User: The target is a WXG100 family type VII secretion target from a Planctomycetaceae bacterium.

Target sequence: MPQAIADPEELKRFASLLKQFNTDLVDRTNAMASQLESLSVTWRDQENKKFVEQFTEQLKGINRLVEVNDAYIPFLVRKAARLEEYLQQRFRDGDRFGSCRSRTRCGSRKITRMMRGERLT

Starting binder: DKDRRKKFFRLMFSFMEELADLFETFLRKLGDPEDLDEFKKEAKAIKKEMEKAADDGDTDGMLAAWNKVNKFQAKMMSKMLS

A model of the two together, with the target as the first chain:
């Protein structure tokens, strides 16, 4: 992992990218498993059975990889949060620009608050 | 049977291409050019091996190439999470 991922915003970006990667991987793996199952029902040659079995074990390995990624994402999010708290503490002592970087001034926070607080569900 | 075997090989090749695209996109954004270049070289070699096995109808060759895909993927994931 590159050393540049010590920045809280880069850690959050990496976690988001990893989540997108994980979601895409699951979707494509499930689609592949479904196609393999459909094809293997009509293919009863014993040689092809060994091939299909080996391919199926590979897909199971991918699912285990997905589980590892899913566990790692919350860790990255917590690490980013702890790093932000550390930086805020140092900046608070040194008269910082916290209001500019605050949650209320980030463009995405306005959208998130609107969708969550005013969903009317 | 040969037609169904070609369908399996095409499915495996397509999936390997999708995996390679996902990993490449992810590695490019992490920004180590040596890791990305190494990934591209190995992925290209495996793809060529899979194409040859598919053209020849070589089941053992295709299974060997697929095993390389699995090992390569595990290696890349270990690097990504380290």
């Amino acid at each position: 992992m590159p050393q540049a991922i010590a920045d809280p915003e880069e850690l959050k970006r990496f976690a988001s990218l990893l989540k997108q990667f994980n979601t895409d991987l699951v979707d494509r793996t499930n689609a592949m498993a479904s196609q393999l199952e459909s094809l293997s029902v009509t293919w009863r040659d014993q040689e092809n059975k060994k091939f299909v079995e080996q391919f199926t074990e590979q897909l199971k390995g991918i699912n285990r990889l997905v589980e590892v990624n899913d566990a790692y994402i919350p860790f990255l999010v917590r690490k980013a949060a702890r790093l932000e708290e550390y930086l805020q503490q140092r900046f608070r002592d040194g008269d910082r620009f916290g209001s500019c970087r605050s949650r209320t001034r980030c463009g995405s926070r306005k959208i998130t608050r609107m969708m969550r607080g005013e969903r009317l569900t | 049977d040969k037609d169904r075997r070609k369908k399996f090989f095409r499915l495996m090749f397509s999936f390997m291409e999708e995996l390679a695209d996902l990993f490449e996109t992810f590695l490019r954004k992490l920004g180590d050019p040596e890791d990305l270049d190494e990934f591209k070289k190995e992925a290209k070699a495996i793809k060529k091996e899979m194409e040859k096995a598919a053209d020849d109808g070589d089941t053992d060759g295709m299974l060997a190439a697929w095993n390389k895909v699995n090992k390569f993927q595990a290696k890349m994931m270990s690097k990504m999470l380290s």

Expert: All structures and binding effects here are computed, not measured, and may be mistaken.

User: What does R4H+L19K+F23I+Q73R do to the binder?

Expert: The modelled interface deteriorates. H4 trades arginine's contact with target W43 for L39, K19 pairs with target D24, I23 still meets target F21, and R73 reaches target F21 and L65. The binder shifts, and its F15 loses target T29 and L59, which may outweigh the gains.

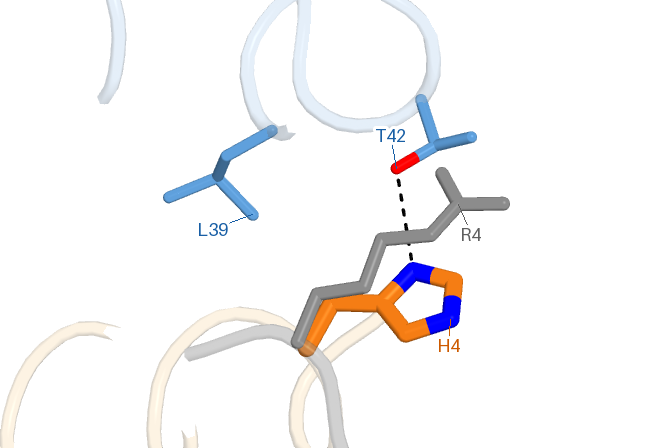
R4H near target L39 and T42, with the old side chain gray, the new one orange and target residues blue. Here and below, any dashes link polar atoms that lie close in one sampled model; the discussion ignores those that don't recur across predictions.

User: What about K7R+F8G+F23Y+K29V?

Expert: This variant's modelled interface also deteriorates. Binder F8 lies among target L36, L39, W43, F51 and V52, and glycine leaves that hydrophobic pocket empty, the likeliest cause. V29 also loses target L17, while R7 and Y23 change little.

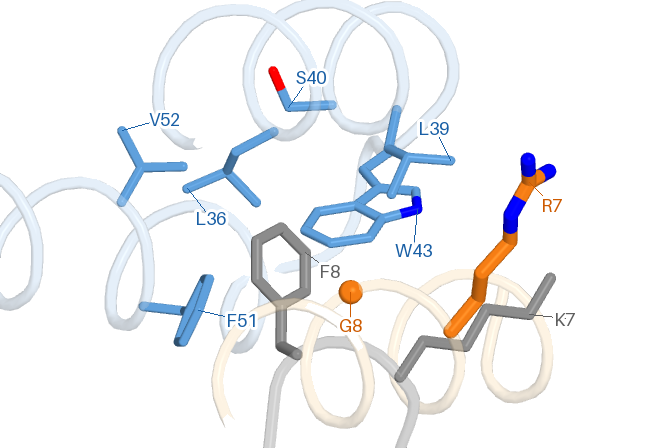
F8G and K7R with target L36, L39, W43, F51 and V52.

User: And K29T+L63W?

Expert: The modelled interface holds steady. T29 keeps target L17, while W63 exchanges target F51 for F55 and hydrogen-bonds to Q54, apparently an even trade. The starting binder remains the best design so far.

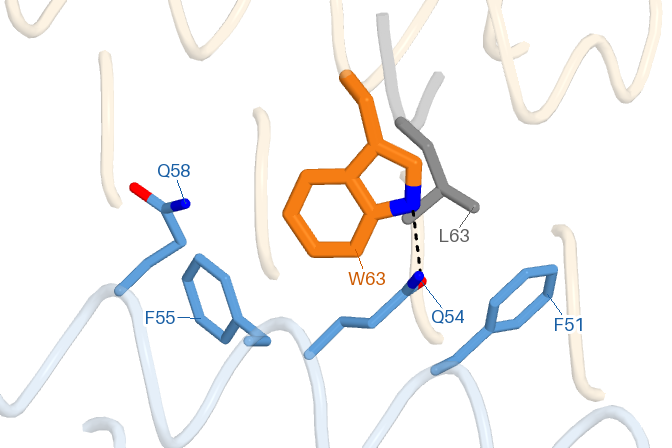
L63W beside target F51, Q54, F55 and Q58.

User: How does R4T+L11W+T59R+N70H fare?

Expert: It makes the modelled interface deteriorate. T4 lacks arginine's hydrogen bond to the backbone of target T42, W11 meets the same target M32 and Q35 as leucine, and H70 only grazes the target. R59 adds a salt bridge to target E47, but no single mutation's effect can be separated.

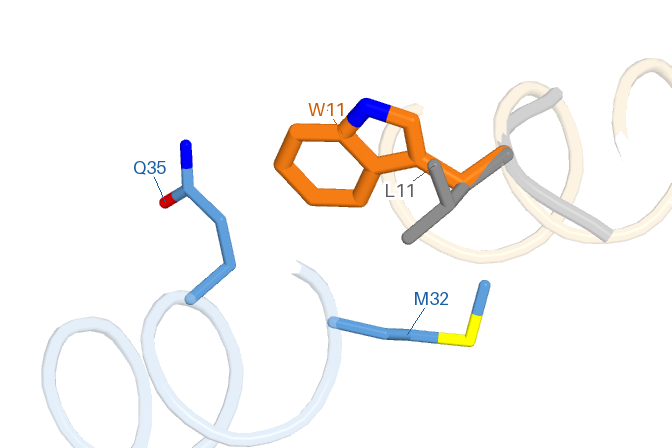
L11W against target M32 and Q35.

User: What happens with M62T+W66K?

Expert: The modelled interface deteriorates. Binder M62 and W66 cover target F51, F55 and Q58, whereas T62 loses contact and K66 only skims polar residues. Uncovering the target's aromatic rings is the probable cost.

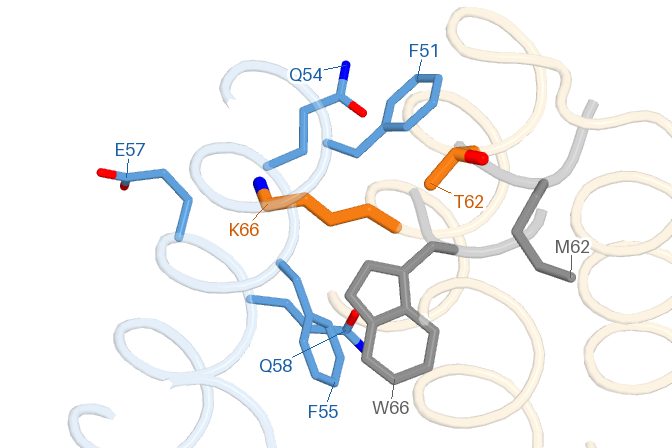
W66K and M62T near target F51, Q54, F55 and Q58.

User: What is the effect of M12H+L81F?

Expert: The modelled interface is about unchanged. H12 gives up methionine's packing against target F51 and F55, and F81 stays on target Y72 without the earlier backbone hydrogen bond. Both positions seem to allow some variation.

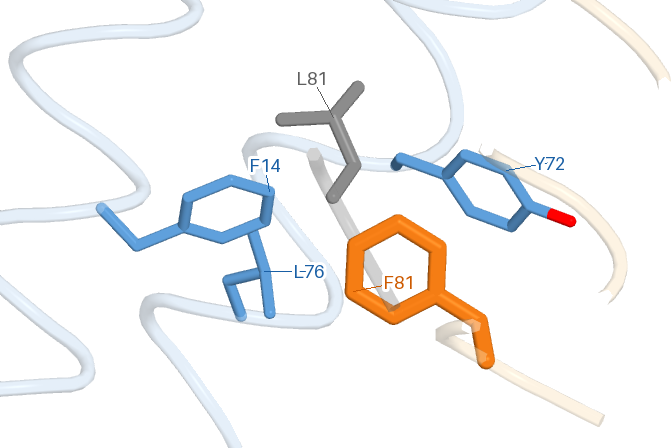
L81F near target F14, Y72 and L76.

User: And D1S?

Expert: The modelled interface improves. Binder D1 sits close to the likewise negative target D45, and neutral serine probably relieves that repulsion while making little contact itself. This becomes the best design so far.

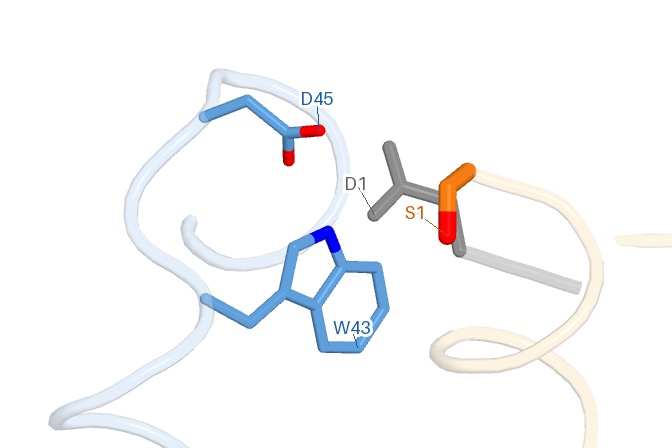
D1S beside target W43 and D45.

User: What does F9R+F26T+R28S+M77F do on top of that?

Expert: The modelled interface deteriorates sharply. R9 loses target F51, and T26 keeps only F21 of the target's F14, L17, L18 and F21 cluster. Binder position 28 has no lasting contact either way. F77 extends from target L65 to L18, F21 and N69, so the two lost aromatic rings are the likelier cause.

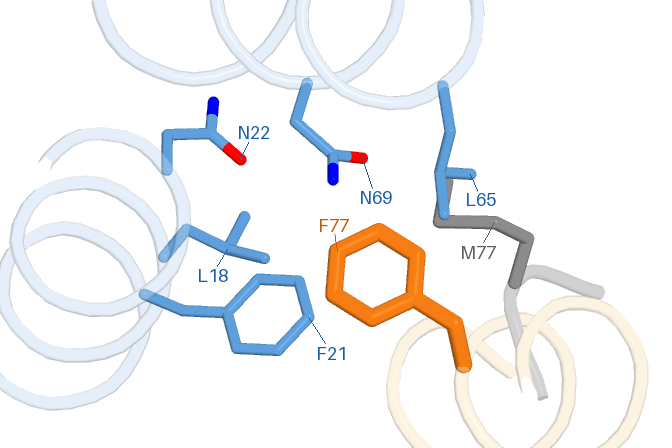
M77F among target L18, F21, L65 and N69.

User: How about R4M+F8Y?

Expert: Here the modelled interface improves. M4 moves from target W43 to L39, and Y8 keeps phenylalanine's hydrophobic partners while adding target F55. Binder D60 also gains a salt bridge to target K50. Either mutation could be responsible, and both join D1S in the best design so far.

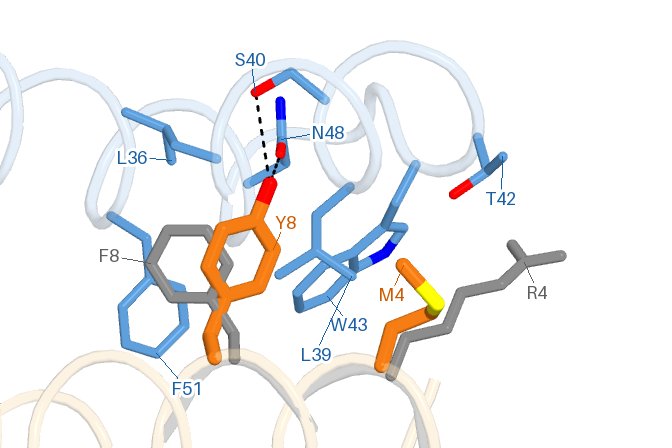
F8Y and R4M with target L36, L39, W43 and F51.

User: What comes of L19V+L81A?

Expert: The modelled interface deteriorates badly. V19 touches target L25, but alanine cannot reach target F14, L18 and Y72 as L81 does. The binder shifts and loses several contacts with target R28, suggesting that position 81 anchors this end.

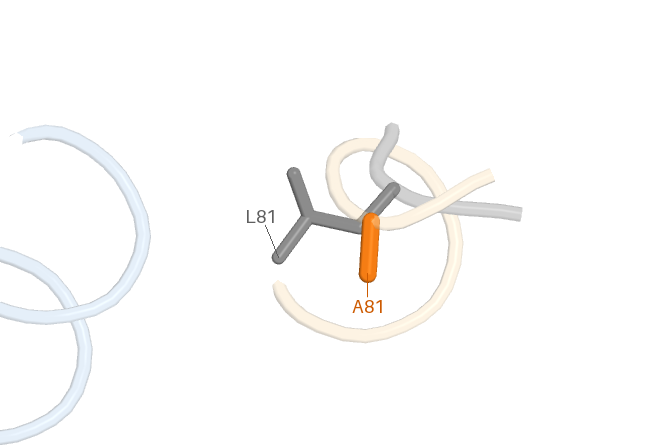
L81A, with no target residue close enough to be drawn.

User: And F15W+L22R?

Expert: The modelled interface deteriorates steeply, and the binder shifts. Bulkier W15 keeps target M32 and I62 but loses R28 and T29. R22 only brushes target F21, where leucine lies against F21, D24, L25 and R28. Either loss could matter.

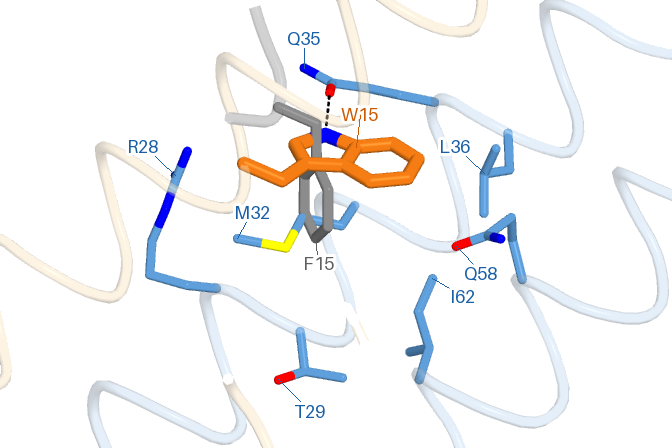
F15W near target R28, T29, M32 and I62.

User: What about E18T+F26V?

Expert: A large deterioration of the modelled interface follows. Neutral T18 cannot keep glutamate's salt bridge to target R28, and the smaller V26 loses target F14 and L18. Both charge pairing and hydrophobic coverage probably suffer.

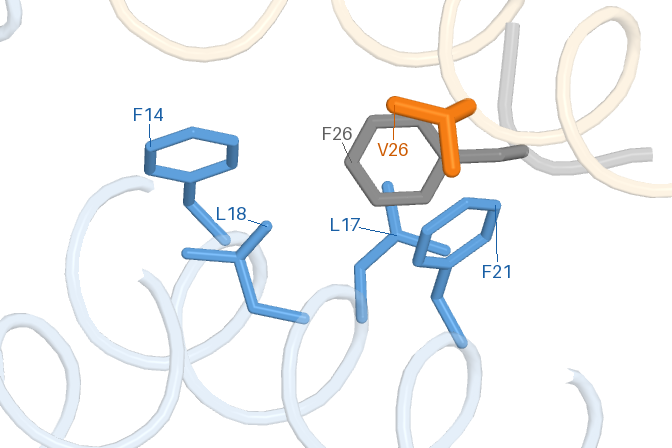
F26V facing target F14, L17, L18 and F21.

User: What does L63R do?

Expert: It causes the modelled interface to deteriorate. Leucine rests on target K50, F51 and Q54, but arginine keeps only Q54. Since tryptophan is tolerated here, a charged side chain seems a poor fit beside the target's aromatic patch and positive K50.

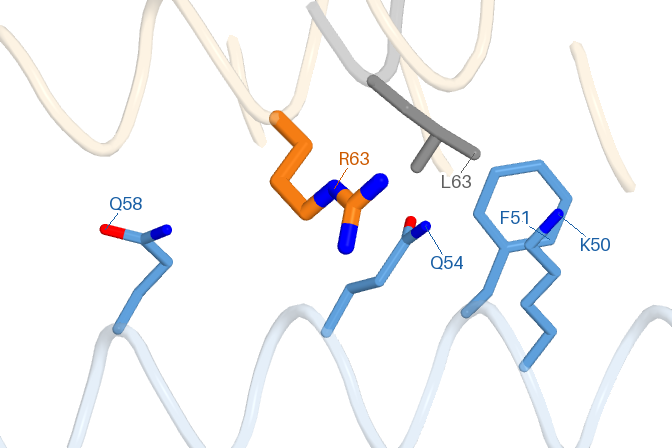
L63R near target K50, F51, Q54 and Q58.

User: And L22R alone?

Expert: The modelled interface deteriorates severely. Of leucine's four target partners, arginine retains only F21. The binder shifts, and its E18 loses a backbone hydrogen bond to target R28. With these neighbors, arginine apparently finds nothing to replace the lost packing.

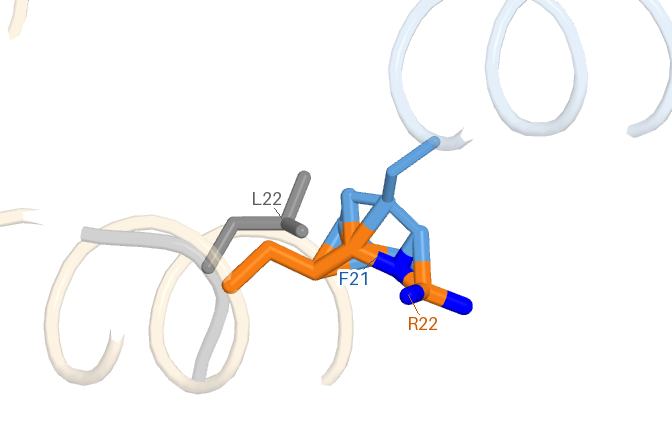
L22R beside target F21.

User: How does M12A+L22R+Q73M+M77F fare?

Expert: The modelled interface improves, making this the best design so far. A12 still touches target F51 and F55. M73 exchanges a hydrogen bond to target Q58 for packing against L65, and F77 adds target L18 and N69 to methionine's F21 and L65. R22 now forms a salt bridge with target D24, despite lying near the positive target R28. The added hydrophobic packing may hold the binder where arginine can pair, but no one mutation can be credited.

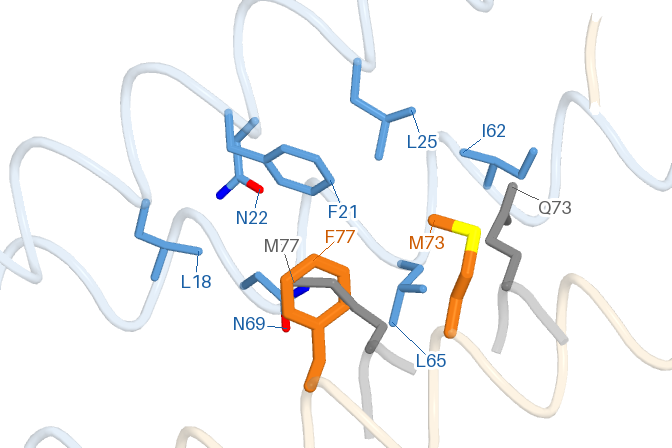
M77F and Q73M with target L18, F21, L65 and N69.

User: What does L63R+L81A do to that design?

Expert: The modelled interface deteriorates heavily. R63 hydrogen-bonds to target Q54 but gives up packing on K50, F51 and F55. A81 keeps target Y72 while losing F14 and N69. Both mutations strip hydrophobic contact, which fits their earlier variants.

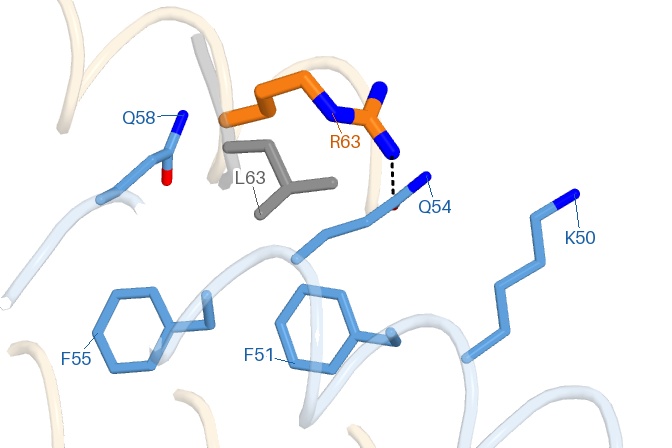
L63R near target K50, F51, Q54 and F55.

User: And F15Y+W66S?

Expert: With this pair the modelled interface deteriorates. Y15 keeps target M32 and L59 but loses R28 and T29, perhaps because its hydroxyl fits poorly. S66 still touches target F55, though serine offers far less surface than tryptophan.

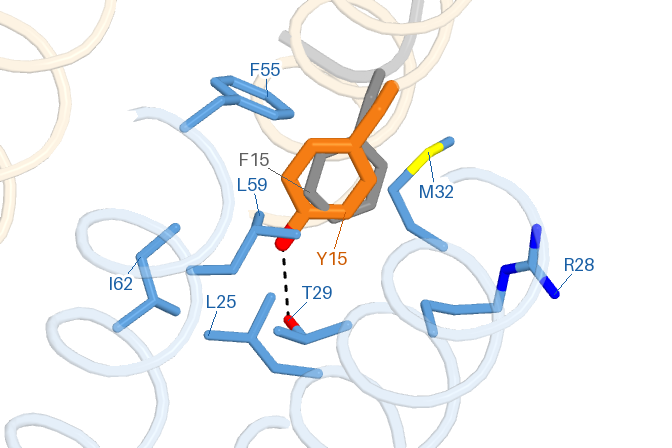
F15Y among target R28, T29, M32 and L59.

User: Which design is best overall, and what does this target want?

Expert: The best carries D1S+R4M+F8Y+M12A+L22R+Q73M+M77F, and its modelled interface is confidently predicted and greatly improved over the start.

Final binder: SKDMRKKYFRLAFSFMEELADRFETFLRKLGDPEDLDEFKKEAKAIKKEMEKAADDGDTDGMLAAWNKVNKFMAKMFSKMLS

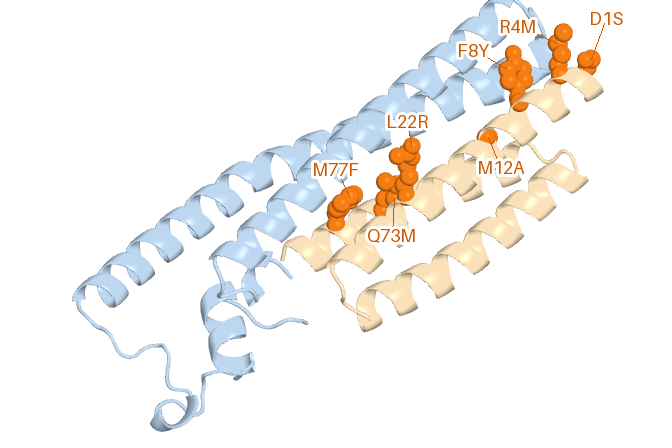
The final complex, with the target pale blue, the binder pale orange and side chains that differ from the start as orange spheres.

The predictions favor broad hydrophobic coverage from the binder's first and third helices, though most of the evidence comes from combined mutations. They favor an aromatic residue at binder position 8 in the pocket of target L36, L39, F51 and V52, and phenylalanine at 15 against target M32 and L59. Binder F9, M62, L63 and W66 cover target F51 and F55, while position 12 can be small. At the other end, binder F26, M73, F77 and a large hydrophobic residue at 81 cover target F14, L18, F21, L65 and Y72.

Among polar contacts, the predictions favor a neutral residue at binder position 1 near target D45, and glutamate at 18 opposite target R28. They disfavor shrinking binder positions 8, 26, 66 or 81, enlarging 15, or placing arginine at 63. Arginine at 22 is favored only alongside M12A+Q73M+M77F, where it pairs with target D24.